# Swapping side chains on a minibinder for a Pseudomonas histidine kinase

Our target is a histidine kinase from Pseudomonas, or possibly one domain of it: MHQPYVLIHQARPSHQILLHQACNALGVFDVRVTDGLTELNACLARRGSADLLILDHSMNDGLTVLEHIERNRSSRALLFVGRASSHRPDLAKEAQRRGLWVLADLPWPLPVLRWQQALQRIQRVTSPTHAR

We start from this 85-residue minibinder: MSELEALVEEFVRQVAKNPNSENANFLQEVLQKRAARKGKRSPGRRLNQEEMAQVLLEIIREEFDEDEGIEELPQLLEFARMASQ

Co-folded model of the target and the binder:
Amino acid sequence: MHQPYVLIHQARPSHQILLHQACNALGVFDVRVTDGLTELNACLARRGSADLLILDHSMNDGLTVLEHIERNRSSRALLFVGRASSHRPDLAKEAQRRGLWVLADLPWPLPVLRWQQALQRIQRVTSPTHAR
Amino acid sequence: MSELEALVEEFVRQVAKNPNSENANFLQEVLQKRAARKGKRSPGRRLNQEEMAQVLLEIIREEFDEDEGIEELPQLLEFARMASQ
Repeated sequence: MHQPYVLIHQARPSHQILLHQACNALGVFDVRVTDGLTELNACLARRGSADLLILDHSMNDGLTVLEHIERNRSSRALLFVGRASSHRPDLAKEAQRRGLWVLADLPWPLPVLRWQQALQRIQRVTSPTHAR
Repeated sequence: MSELEALVEEFVRQVAKNPNSENANFLQEVLQKRAARKGKRSPGRRLNQEEMAQVLLEIIREEFDEDEGIEELPQLLEFARMASQ
């Protein structure tokens, strides 16, 4: 069975664990976790690109991450989790302005129905094309 | 025992019901890495359930102040139960 390749980029290990569990609960098992830009870039270099990159909406270097994704076509879709910083541009809106596909923008705690819908969408679009 | 301690112990117990699952393997990797970073254990050494719960509790207490709401943490158990079905 083809699986979407999912990268989780979160600073907090508890959130890393929770999101990994949440993916596995829906049958998504090709999941990698990163907590820094260097580790993220290494994962992307090793596998080429991801089908879904799950981002911490409050991350400090968010614009730098979006630039890397845009420049390198590093992920098919993005999903933001958490609350945007009040002192910075909304990263989900900025990603959309740059033409990146924002699959969802979800708060903590995860709204389970919206989480399910997002994962189902990426599973559908990666089915025959994931093998490329 | 606090509510957080009980949650963490139950979460680890639930994941351990399927010890070779992706959930269990990932949890073991994250907790081993954290324990090694703190100098408490050799890298790669497998943790038993009690050790896993202790390390995870330490992680959570360091990530969140005592007065922070940790509203998403019950979802650890919720998703672990979903994954086992």

Every structure and every effect you will meet is computed, and none is confirmed by experiment.

## 1. E22M/V30I/I59L

Our first mutant, E22M/V30I/I59L, ranks about level with the start. On the binder's helix 2, Met22 settles against target Phe29, while Ile30 keeps valine's contact with target Ile17 and adds Pro13 and Gln16. On helix 3, Leu59 meets target Pro13 as isoleucine does. The extra contact brings no evident gain, so the start remains the running best.

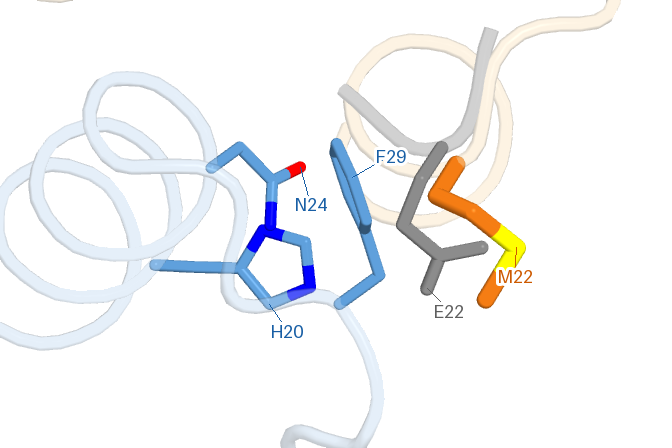
E22M, with the old side chain in gray, the new in orange, and target His20, Asn24 and Phe29 in blue. Only one of the repeated predictions is pictured each time, with dashes for its possible hydrogen bonds; some don't hold up in repeat predictions, and the text doesn't count them.

## 2. R34I

R34I is predicted to impair binding severely. Arg34, on binder helix 2, only grazes target Pro13, whereas isoleucine rests against it. Elsewhere, though, backbone hydrogen bonds to target Arg12 and Asn24 disappear, along with binder Glu72's contact with target Leu18. Perhaps the branched side chain shifts how the whole binder sits.

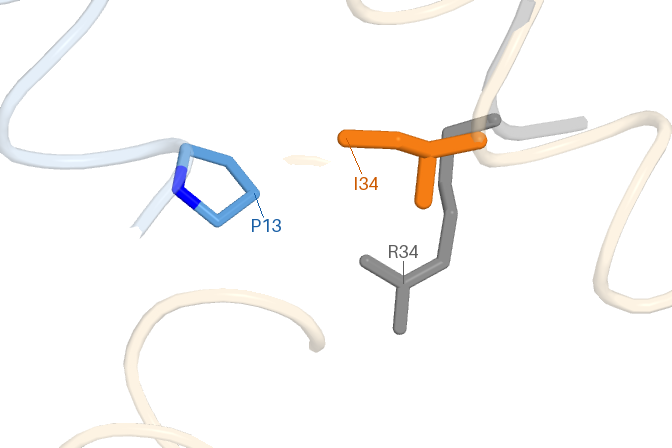
R34I beside target Pro13.

## 3. V15S/E22H/N23L

V15S/E22H/N23L ranks lower. In the binder, Ser15 on helix 1 gives up a faint touch on target Gln21, and His22 leans on target Phe29. Leu23 still reaches target Gln21, but its hydrocarbon side chain cannot make asparagine's hydrogen bond. That loss is a plausible cause, although we cannot separate the three swaps.

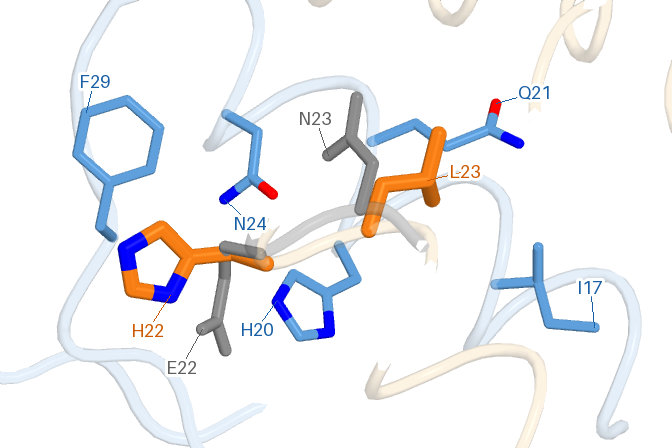
N23L and E22H among target Ile17, His20, Gln21, Asn24 and Phe29.

## 4. N23S

N23S is predicted to improve binding. Like asparagine at this helix 2 position, serine makes a hydrogen bond to target Gln21 and a backbone hydrogen bond to target Asn24. It trades packing against those residues for a further hydrogen bond to Asn24, so a small hydroxyl seems to suit these amides. We carry Ser23 forward in the running best.

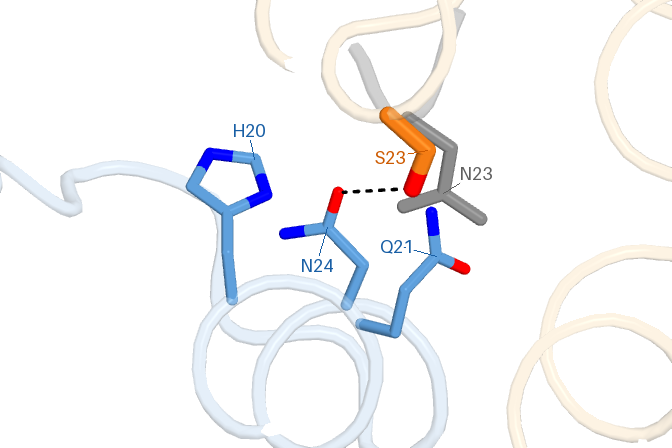
N23S facing target His20, Gln21 and Asn24.

## 5. E63Y/E71F/M82W

With E63Y/E71F/M82W, the design ranks far lower. In the running best, Glu63 on helix 3 hydrogen-bonds with target Arg12 and Ser14. On helix 4, Glu71 skims target Pro109 and Met82 covers target Ala25. The mutant cannot be placed reliably on the target, so we have no new contacts to tell us which aromatic ring is at fault.

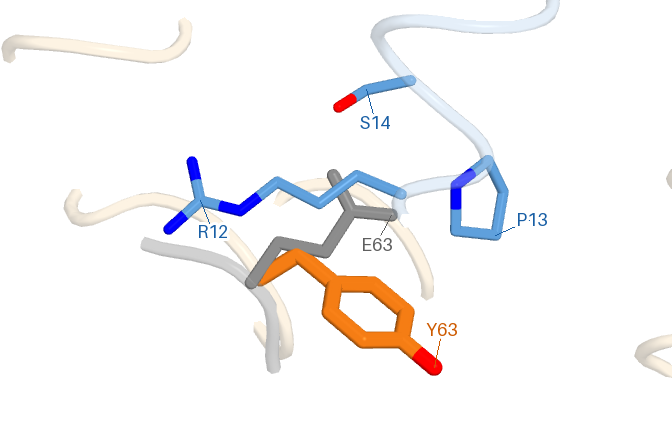
E63Y with target Arg12, Pro13 and Ser14.

## 6. E22F/E63L/A80K

E22F/E63L/A80K is predicted to be very harmful. Beforehand, binder Glu22 lies against target Phe29, and Ala80 on helix 4 just reaches target Gln21. Afterward, the complex is too uncertain to read. Chemistry does tell us that leucine cannot reproduce binder Glu63's side-chain hydrogen bonds to target Ser14, which may contribute.

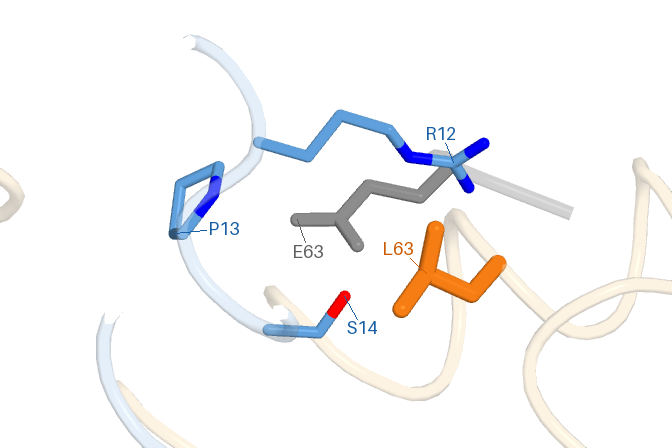
E63L with target Arg12, Pro13 and Ser14.

## 7. E63Y/E72D/A83F

E63Y/E72D/A83F also ranks far lower. On binder helix 4, it shortens Glu72, which hydrogen-bonds to target His15, and enlarges Ala83, which sits against target Ala25. Again no trustworthy arrangement emerges. Notice that all three unplaceable mutants replace binder Glu63. That makes its loss our leading suspect, though it is never swapped alone.

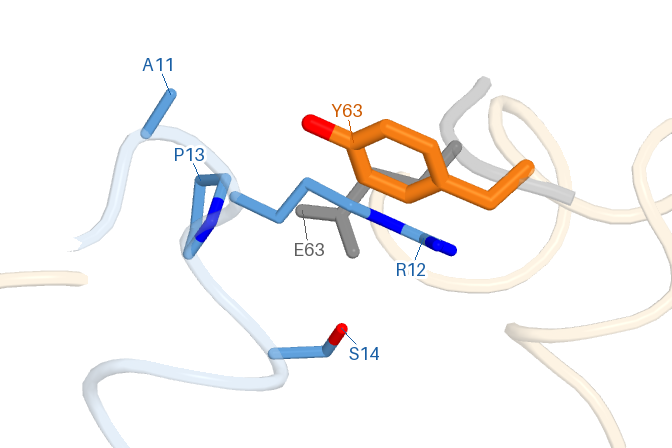
E63Y with target Ala11, Arg12, Pro13 and Ser14.

## 8. F11E

The single swap F11E is predicted to impair binding greatly. Phe11, on binder helix 1, lies across target Ile17 and Gln21. Glutamate hydrogen-bonds to Gln21 but abandons Ile17, and helix 4 loses some packing on target Leu18 and Ala25. A charge beside greasy Ile17 probably costs more than the hydrogen bond repays.

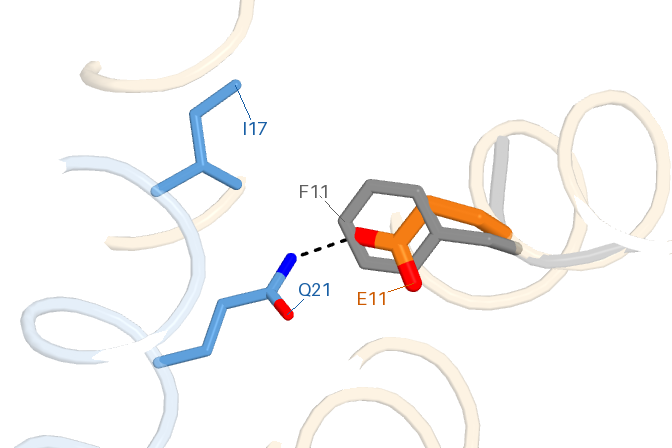
F11E next to target Ile17 and Gln21.

## 9. E22S/P74E/A83D

E22S/P74E/A83D ranks higher. Binder Ser22 exchanges contact with target Phe29 for a hydrogen bond to Asn24, and binder Asp83 reaches target Asn24 as well as Ala25. Position 74 makes no lasting contact either way, but removing proline may steady helix 4. Meanwhile, binder Glu63 gains a salt bridge with target Arg12, and binder Glu72 loosens from target His15, Leu18 and Trp108. We cannot credit any one swap, and all three enter the running best.

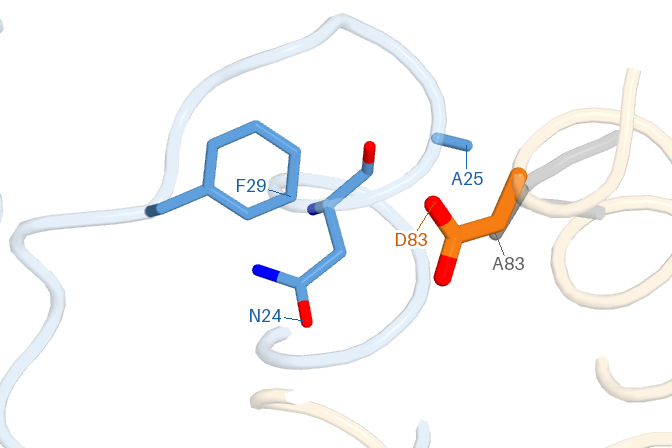
A83D near target Asn24, Ala25 and Phe29.

## 10. S84F

S84F leaves the ranking essentially unchanged. Ser84, at the end of binder helix 4, has no stable partner, while phenylalanine finds target Leu26. This hydrophobic contact may be too peripheral to matter, and we keep serine.

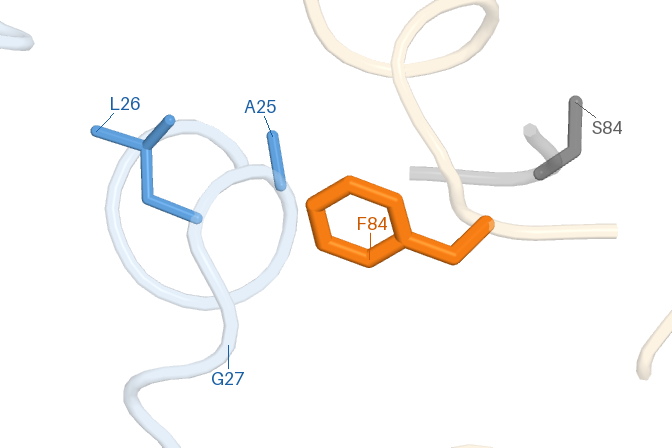
S84F near target Ala25, Leu26 and Gly27, with the old binder superimposed on the new pose.

## 11. F79N

F79N is predicted to be harmful. From binder helix 4, Phe79 fills a largely hydrophobic patch formed by target Leu18, Gln21, Ala22, Ala25, Leu110, Val112 and Trp115. Small, polar asparagine retains only Gln21, so lost nonpolar packing is the likely explanation.

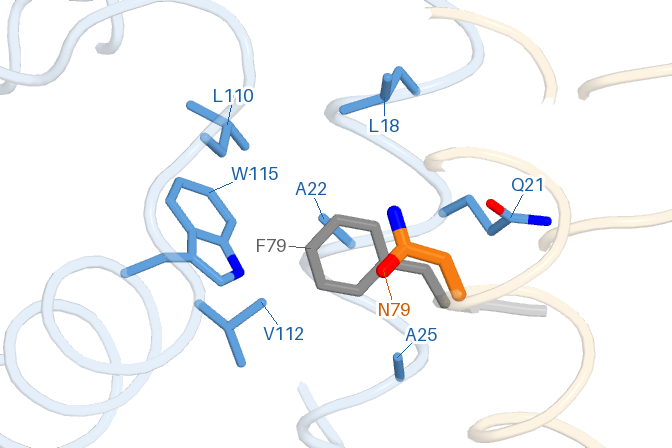
F79N amid target Leu18, Gln21, Ala22, Ala25, Leu110, Val112 and Trp115.

## 12. F64H

F64H is predicted to be harmless, without being helpful. Phe64, in a binder loop, rests on target Arg12 and Ser14, whereas histidine hydrogen-bonds to Ser14. Binder Glu63 loses its salt bridge and backbone hydrogen bond to target Arg12, while binder Glu72 picks up target Ser14 and Leu18. The changes may offset each other, and Phe64 stays.

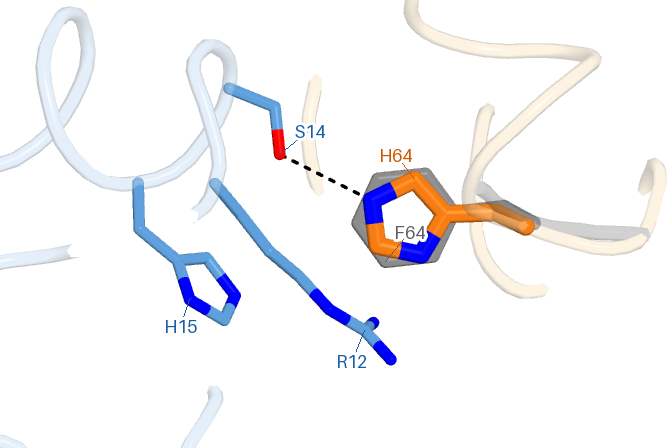
F64H beside target Arg12, Ser14 and His15.

## 13. F11Y/P43K/E78F

F11Y/P43K/E78F roughly ties with the running best and is not kept. Binder Tyr11 hydrogen-bonds to target Gln21, as glutamate does, but is uncharged and preserves the packing on Ile17. Lys43, in a binder loop, makes no lasting contact. On helix 4, Phe78 takes over target Val112 from Phe79, which may amount to a simple handover.

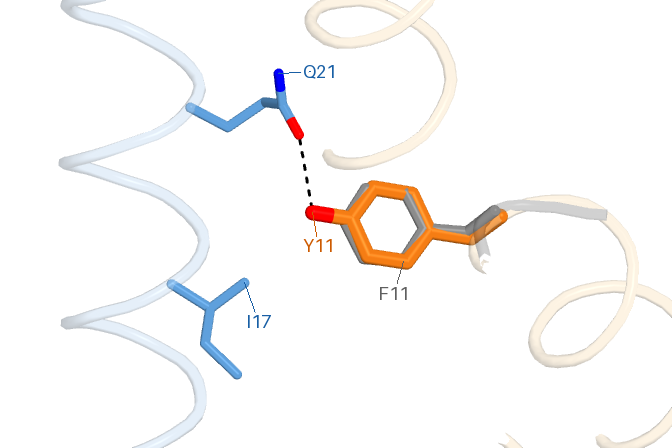
F11Y next to target Ile17 and Gln21.

## 14. A36E

A36E is predicted to be neutral. Neither side chain at this helix 2 position engages the target, and alanine stays. The binder's Glu63 and Phe64 lose some contact with target Arg12, at no apparent cost.

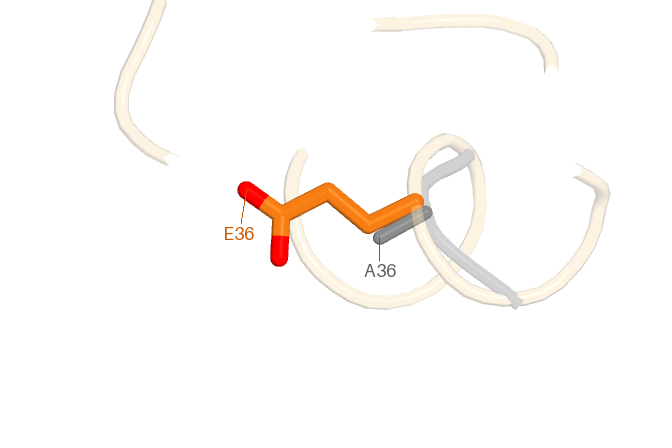
A36E, with no target residue near enough to draw.

## 15. F11T/E72Y/A80L

For F11T/E72Y/A80L, the ranking hardly moves. Binder Thr11 lets go of target Ile17. On helix 4, Tyr72 hydrogen-bonds to the backbone of target Ser14 and presses on Leu18, while binder Leu80 meets target Gln21. Either these gains compensate, or losing the ring at position 11 matters less than introducing a charge. The running best stands.

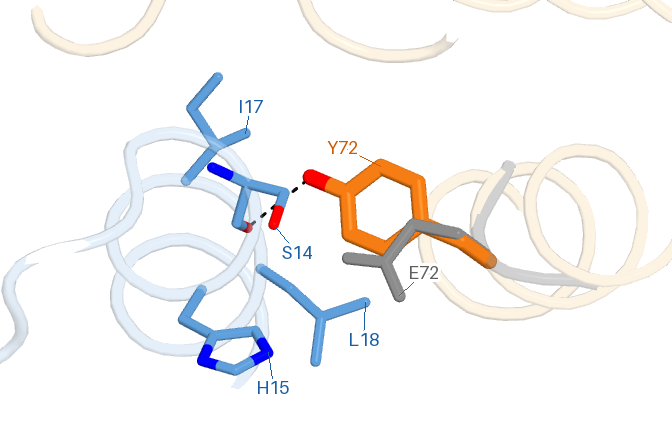
E72Y among target Ser14, His15, Ile17 and Leu18.

## 16. E72V

E72V ranks about the same as the running best. By now binder Glu72 only brushes target Ser14, His15 and Leu18, and valine merely skims Leu18. There seems to be little here to lose, and glutamate stays.

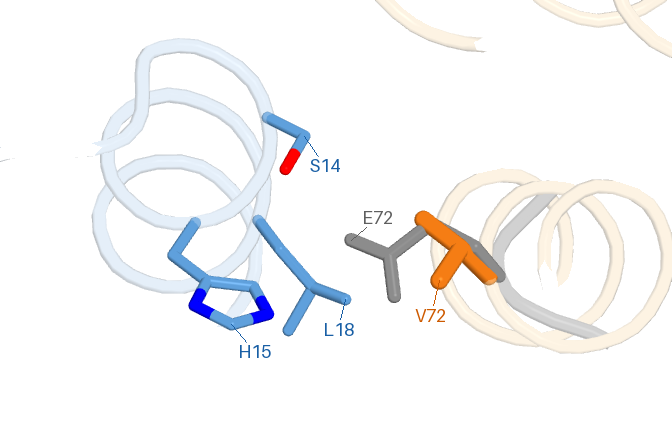
E72V near target Ser14, His15 and Leu18.

## What this target wants

The overall best is mutant 9, which carries E22S/N23S/P74E/A83D and ranks higher than the start: MSELEALVEEFVRQVAKNPNSSSANFLQEVLQKRAARKGKRSPGRRLNQEEMAQVLLEIIREEFDEDEGIEELEQLLEFARMDSQ

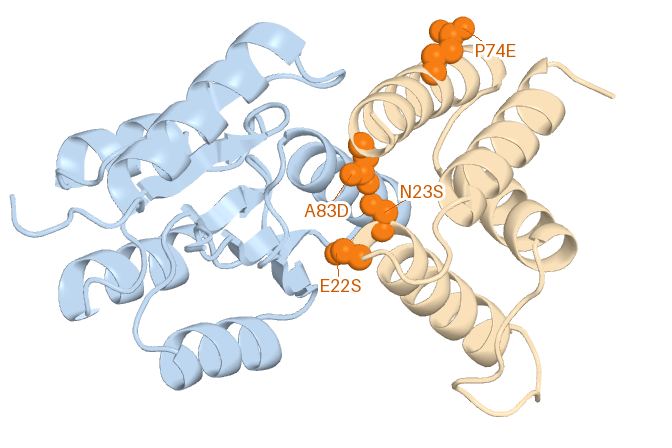
The final complex, with the target in pale blue, the binder in pale orange, and side chains that differ from the start as orange spheres.

So what do the predictions favor? First, they favor a hydrophobic center. The binder's large, nonpolar Phe79 fills the patch around target Leu18 and Leu110, while its Phe11, Phe26, Leu27, Val30 and Leu76 surround target Ile17. Position 11 also accepts tyrosine or threonine, at least alongside other swaps.

Second, they favor polar partners around that center. Binder Ser23, the only improvement isolated by a single swap, offers a small hydroxyl to target Gln21 and Asn24. The binder's Ser22, Glu74 and Asp83 are supported only as a group. Its Glu63 appears worth keeping for the hydrogen bonds to target Ser14, although the salt bridge with Arg12 looks dispensable.

Finally, the predictions argue against a negative charge at binder position 11, isoleucine at 34, a small polar residue at 79 and, less certainly, leucine at 23 or a bulky uncharged residue at 63. Extra hydrophobic contact at the rim, as at position 84, brings no predicted gain in binding.